# Nanobody recognition of a phage tail assembly chaperone-like protein

The target is a phage tail assembly chaperone-like domain-containing protein from Vibrionaceae, possibly a single domain of it: MYQYVICDDKNKIIGSLELNEKLDVDNYVDVTDRSDIENPSEYVGFFINRNTGELVAPEVIVPTKEETERAWRDSEIKVCAELKQEADHPYLAEINAYLQLLRDYPSQDDFPNGERPTRPVTPSGSAIIL

The starting binder is a nanobody of 113 residues: EVQLVESGGGVVQPGGSLRLSCVASRIGYRLNIIAWYRQTPGNQRDWLATISTKGQTGYADSVKGRFTVSRDNAKNTVYLQMNSLRPEDTALYYCRDLRTNYWGQGTLVTVSS

In silico complex, binder last:
Amino acid sequence: MYQYVICDDKNKIIGSLELNEKLDVDNYVDVTDRSDIENPSEYVGFFINRNTGELVAPEVIVPTKEETERAWRDSEIKVCAELKQEADHPYLAEINAYLQLLRDYPSQDDFPNGERPTRPVTPSGSAIIL
Amino acid sequence: EVQLVESGGGVVQPGGSLRLSCVASRIGYRLNIIAWYRQTPGNQRDWLATISTKGQTGYADSVKGRFTVSRDNAKNTVYLQMNSLRPEDTALYYCRDLRTNYWGQGTLVTVSS
Repeated sequence: MYQYVICDDKNKIIGSLELNEKLDVDNYVDVTDRSDIENPSEYVGFFINRNTGELVAPEVIVPTKEETERAWRDSEIKVCAELKQEADHPYLAEINAYLQLLRDYPSQDDFPNGERPTRPVTPSGSAIIL
Repeated sequence: EVQLVESGGGVVQPGGSLRLSCVASRIGYRLNIIAWYRQTPGNQRDWLATISTKGQTGYADSVKGRFTVSRDNAKNTVYLQMNSLRPEDTALYYCRDLRTNYWGQGTLVTVSS
């Protein structure tokens, strides 16, 4: 039983194939005896050097801390917007104050390394946002 | 001397289906391991699917779940069933015999509203 990964013209693995027949076709790379490739379909998206056999993982785009903190702030704004859809929400003033802190968060001198705004609580200390 | 012949291309709306066929031009030529490819203008041919003589299959990730390759060895024919077609599937579709490196002329598939 032969196992292949199929590559595009940029050496990216785009699929896998198991055959009981040997193939000698340029974009079909034989990985039958590769101990580092036990399940070839898991490597779709990886790159393989056809001359050396080296596997290279795709580039992982890691967001910057600024991007991460902006995404967190935006998700909190959405949560507040959903809460404000309730007519007569009893803690609307606390939610609006929190929203202003969220809007101002990226403008702080220590952004993105400073502390995040803290979710509001009721006067008795209970959570408003769950 | 031998040419593969694709058929079944045409115009279809997004979400539609088509079934392509691949046969050989010469009586007595047995299709071996067949692969399907497609090509858009200005680009190289992209591999889509392969089927062995015994029915083993593999698919490009971009078409897995939507396209199905099959064969009828009694009719010496290989099929490509294409479902849930999208405008980006618009291309010339080719079959290729991987043992002999014979190709077809291509059959045009157009997906547009």

The site comprises a target strand from Ile14 to Leu19, the following loop through Asn20, Glu21 and Leu23, and nearby residues such as Ile6 and Tyr28. The binder's CDR2 lies along the strand and reaches the loop, CDR3 meets the loop and Tyr28, and framework Trp47 rests against the target's Ile6, Ile14 and Gly15. Residues are numbered sequentially along each chain, without an antibody numbering scheme.

All structures and binding outcomes here are computed predictions, not assay results. Each trial alters the working design, the best so far, which is initially the starting nanobody.

## Around the target's Glu21, Leu23 and Tyr28

In the first trial, Arg99→Ile is predicted to weaken binding greatly. In CDR3, Arg99 forms a salt bridge with the target's Glu21 and a hydrogen bond to the backbone of Lys22. Isoleucine can supply neither, which plausibly explains the loss, although the variant has no reliable pose to inspect.

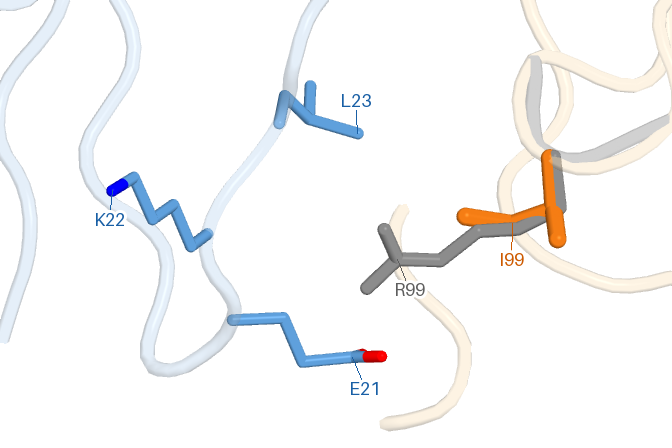
Arg99→Ile overlaid on the earlier pose near target Glu21, Lys22 and Leu23, with the old side chain gray, the new one orange and target residues blue. Here and below, any dashes link polar atoms that lie close in one sampled model; the discussion ignores those that don't recur across predictions.

The binder bearing Ile33→His + Gly58→Gln is expected to stick far less well than the working design. Ile33 in CDR1 lies against the target's Glu21 and Leu23, while Gly58 in CDR2 only grazes Ser16 and Leu17. No dependable complex emerges. A polar ring may disturb the first contact, or a new side chain may crowd the second, and this trial cannot separate the two.

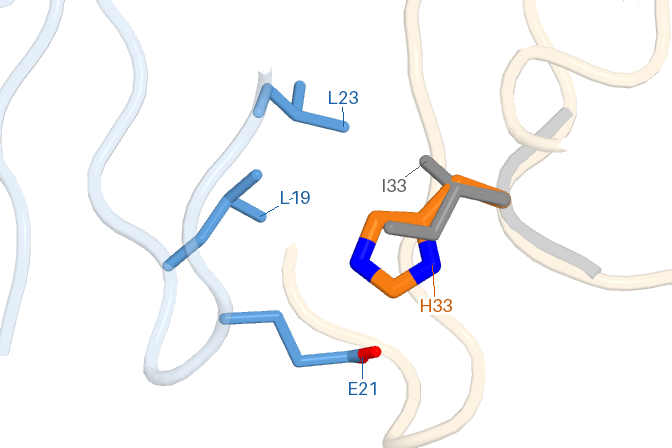
Ile33→His overlaid on the earlier pose, beside target Leu19, Glu21 and Leu23.

Modeled next is Arg99→Leu, which appears to impair binding severely. Like isoleucine, leucine has no charge for the target's Glu21 and no side-chain donor for the Lys22 backbone, and again the placement is uncertain. At this stage the binder seems to depend on arginine's polar contacts.

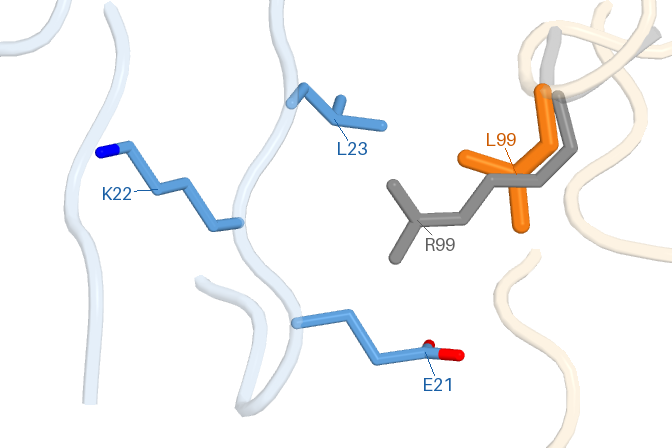
Arg99→Leu with target Glu21, Lys22 and Leu23.

With Thr50→Arg installed, the binder is predicted to be much inferior. Thr50, at the start of CDR2, nestles against the target's Leu17 and hydrogen-bonds to Tyr28. A long, charged side chain probably fits poorly where a small hydroxyl-bearing one sits, but there is no trustworthy pose to confirm this.

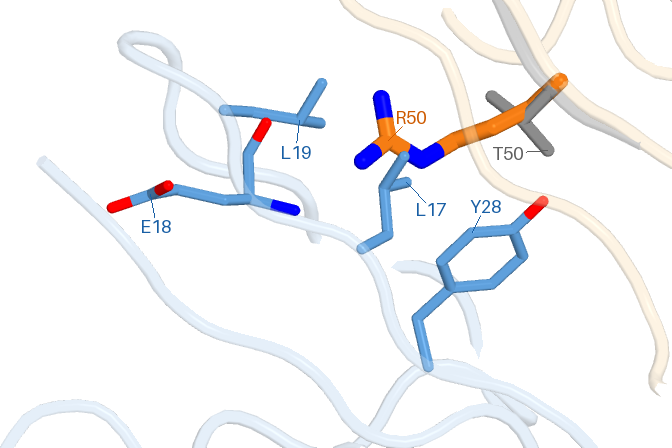
Thr50→Arg overlaid on the earlier pose, among target Leu17, Glu18, Leu19 and Tyr28.

The variant Ser52→Val + Leu98→Phe shows a large loss in computed affinity. Ser52 in CDR2 lightly brushes the target's Leu19 and Glu21, and Leu98 in CDR3 leans on Leu23 and Tyr28. Both changes add nonpolar bulk, so crowding is possible. The complex is not convincingly modeled, and neither change can be blamed individually.

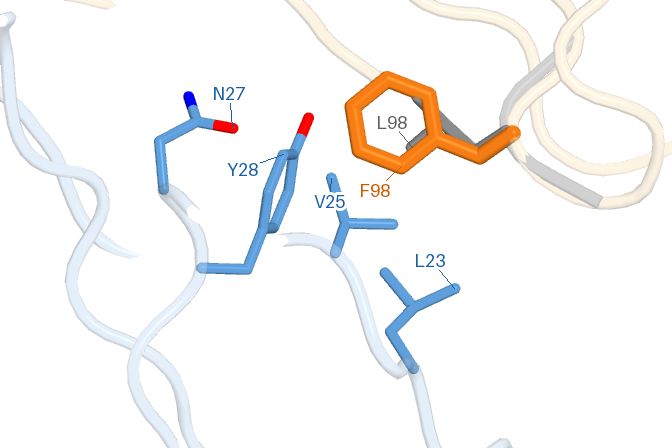
Leu98→Phe overlaid on the earlier pose, near target Leu23, Val25, Asn27 and Tyr28.

## At the target's Asn20 and Tyr28

Lys54→Glu strengthens predicted binding. Lys54 in CDR2 scarcely reaches the target's Asn20, whereas glutamate forms a hydrogen bond with it. A carboxylate is a good acceptor for an asparagine amide, so the gain likely comes from turning a glancing contact into a specific one. Glu54 joins the working design.

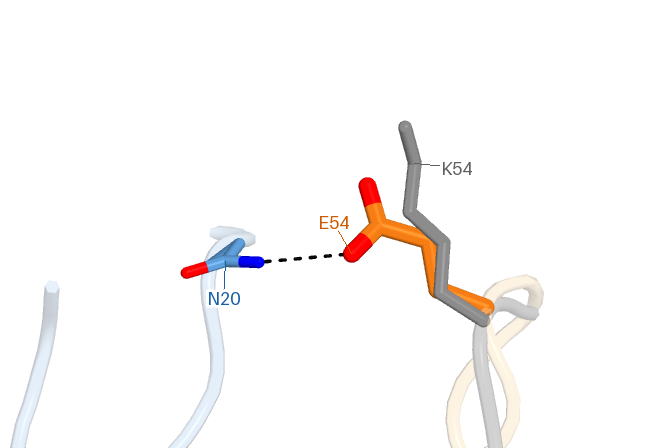
Lys54→Glu beside target Asn20.

The binder bearing Leu98→Asn is expected to stick better than the working design. Asparagine keeps leucine's packing against the target's Leu23, Val25 and Tyr28 and adds a hydrogen bond to Tyr28. Similar in size to leucine, it seems to fill the same space while offering the tyrosine a polar partner. Elsewhere, the binder's Arg99 settles against Leu23, and its Thr53 gives up a hydrogen bond to Glu21. Asn98 is carried forward.

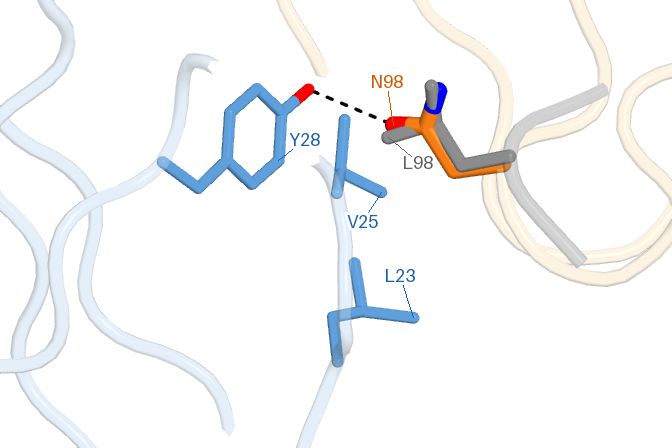
Leu98→Asn with target Leu23, Val25 and Tyr28.

In the model, Gln56→Asn appears to impair binding. Gln56 in CDR2 hydrogen-bonds to the backbone of the target's Glu18 and Asn20 and lies along Leu19 and Asn20. Asparagine retains only the Glu18 bond, and the binder's Arg99 also loses its packing on Leu23. The amide is the same, but with one methylene fewer it apparently cannot span this stretch of backbone.

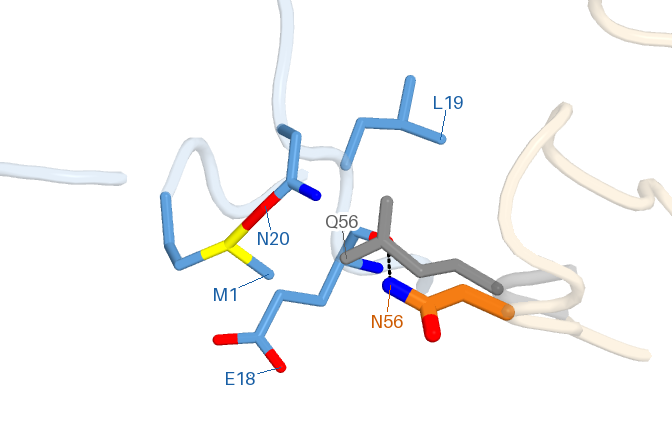
Gln56→Asn near target Met1, Glu18, Leu19 and Asn20.

With Thr50→Ile in place, the prediction is a far poorer binder. Isoleucine touches the target's Leu17 and Tyr28 but cannot make threonine's hydrogen bond to the tyrosine. Other contacts shift: the binder's Asn98 comes away from Leu23 and Val25, and its Glu54 stops packing on Asn20 and approaches the like-charged Glu21. New hydrogen bonds from binder Thr53 to Glu21 do not compensate. Taken with the arginine trial, this suggests that position 50 needs both small size and a hydroxyl.

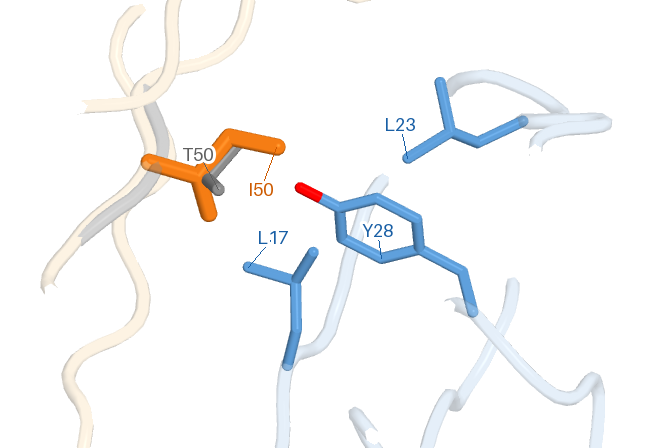
Thr50→Ile with target Leu17, Leu23 and Tyr28, the old binder overlaid on the new pose.

## Along the target's strand and adjoining loop

The variant Thr57→Ile + Arg96→Asn gives a gain in computed affinity. Position 57 in CDR2 only skims the target's Leu17, before and after. Arg96 in CDR3 has faint contact with Val25 and Asn27, and asparagine makes no lasting target contact. The binder's Glu54 also now sits near the target's Glu21, normally an unfavorable pairing. The contacts do not explain the gain, and neither change is tested alone. Both enter the working design.

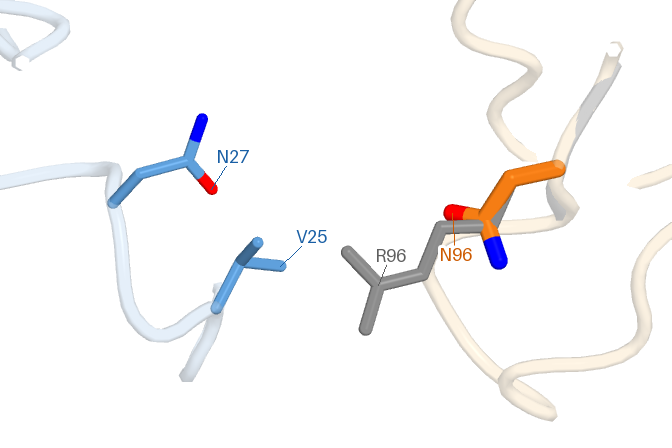
Arg96→Asn near target Val25 and Asn27.

Gly58→Val is predicted to weaken binding sharply, and the variant cannot be placed with confidence. Glycine's slight contact with the target's Ser16 and Leu17 might suggest a gap to fill. It may instead mean that the strand passes too close for a branched side chain, or that CDR2 needs glycine's backbone freedom here.

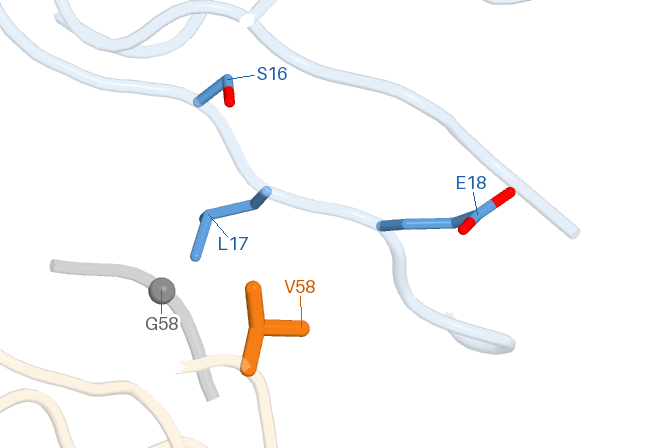
Gly58→Val beside target Ser16, Leu17 and Glu18.

The binder bearing Glu54→Gln + Gly58→Gln is expected to stick much worse than the working design. Glu54 hydrogen-bonds to the target's Asn20, and glutamine could in principle do so without repelling Glu21, but no reliable pose shows whether it does. The valine trial makes the loss of Gly58, beside the target's Ser16 and Leu17, the likelier cause, though the two changes are not separated.

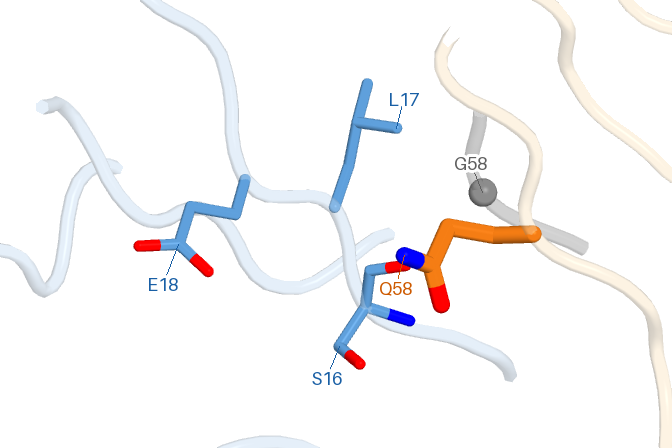
Gly58→Gln beside target Ser16, Leu17 and Glu18.

Arg99→Leu, modeled again in the current working design, appears to leave binding essentially unaffected. Leucine gives up the salt bridge to the target's Glu21 but keeps the packing against Leu23 that arginine now makes. The same change was very costly in the starting nanobody, so the changes adopted since may have made the interface less reliant on this charge pair. The working design keeps Arg99.

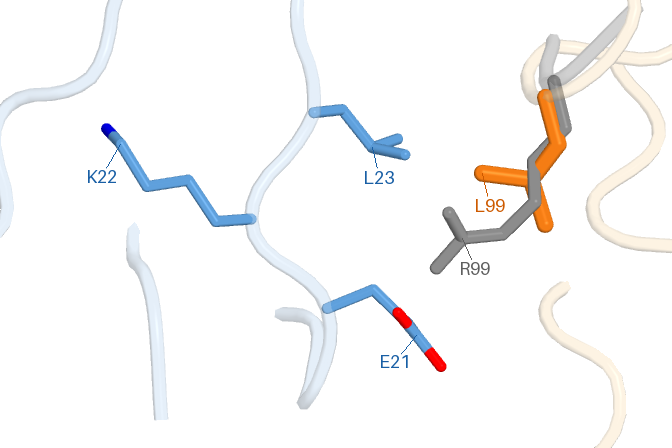
Arg99→Leu shown against target Glu21, Lys22 and Leu23.

With Gln56→Thr installed, the binder is predicted to be inferior. Glutamine bonds to the backbone of the target's Glu18 and Asn20, makes a further hydrogen bond to Asn20, and covers Leu19 and Asn20. Threonine merely brushes Glu18. The binder's Glu54 no longer lies close to Glu21, but any relief is insufficient. As with asparagine, a polar group on a shorter side chain seems to lack the reach.

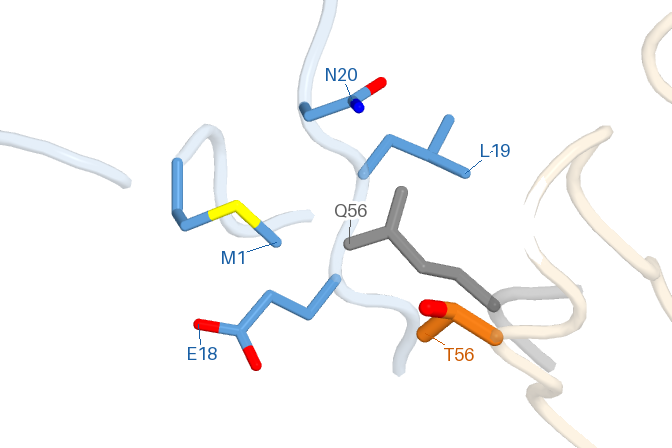
Gln56→Thr near target Met1, Glu18, Leu19 and Asn20.

The variant Gly58→Glu shows a large loss in computed affinity and adopts no well-defined pose. Glutamate introduces bulk and charge where glycine just meets the target's Ser16 and Leu17. Repulsion from the target's Glu18 is conceivable, but neutral valine fares badly too, so limited room or backbone strain is the more economical explanation.

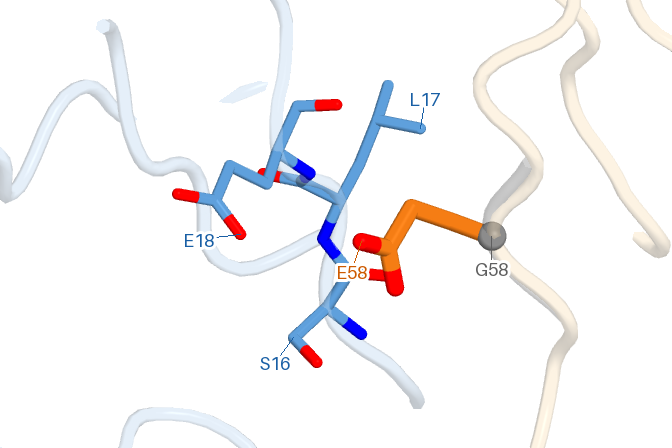
Gly58→Glu overlaid on the earlier pose, beside target Ser16, Leu17 and Glu18.

## The interface as a whole

The best design carries Lys54→Glu + Thr57→Ile + Arg96→Asn + Leu98→Asn. It is predicted to bind far better than the starting nanobody, and its interface is modeled with confidence.

Its sequence is: EVQLVESGGGVVQPGGSLRLSCVASRIGYRLNIIAWYRQTPGNQRDWLATISTEGQIGYADSVKGRFTVSRDNAKNTVYLQMNSLRPEDTALYYCNDNRTNYWGQGTLVTVSS

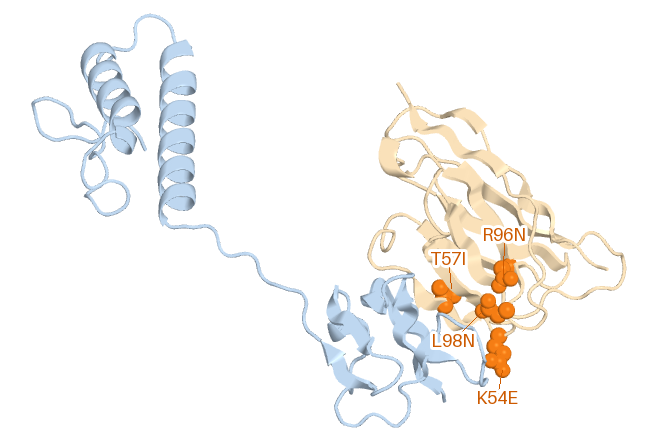
The final complex, with the target pale blue, the binder pale orange and side chains that differ from the start shown as orange spheres.

The predictions favor a binder that packs closely against this site and places its hydrogen bonds precisely. The target's Tyr28 is best served by compact polar side chains, Thr50 and Asn98, which also pack against Leu17 and against Leu23 and Val25, respectively. The target backbone from Glu18 to Asn20 calls for the long amide of Gln56, and Asn20 favors an acceptor such as Glu54, even with Glu21 nearby. Arginine is the safer choice at binder position 99, pairing with Glu21 and touching Leu23, although leucine serves about as well in the improved design.

Binder Ile33 adds nonpolar contact with the target's Leu23. The framework contributes too, though these positions are untested: Trp47 lies on the target's Ile6 and Ile14, Gln44 meets Asp9, Tyr37 hydrogen-bonds to Asn27, and Asp61 pairs backbones with Ile14 while touching Val44.

The predictions argue against shortening Gln56, against a larger side chain without a hydroxyl at position 50, and against replacing Gly58, where every variant tried is modeled as far weaker despite glycine's minimal contact with the target.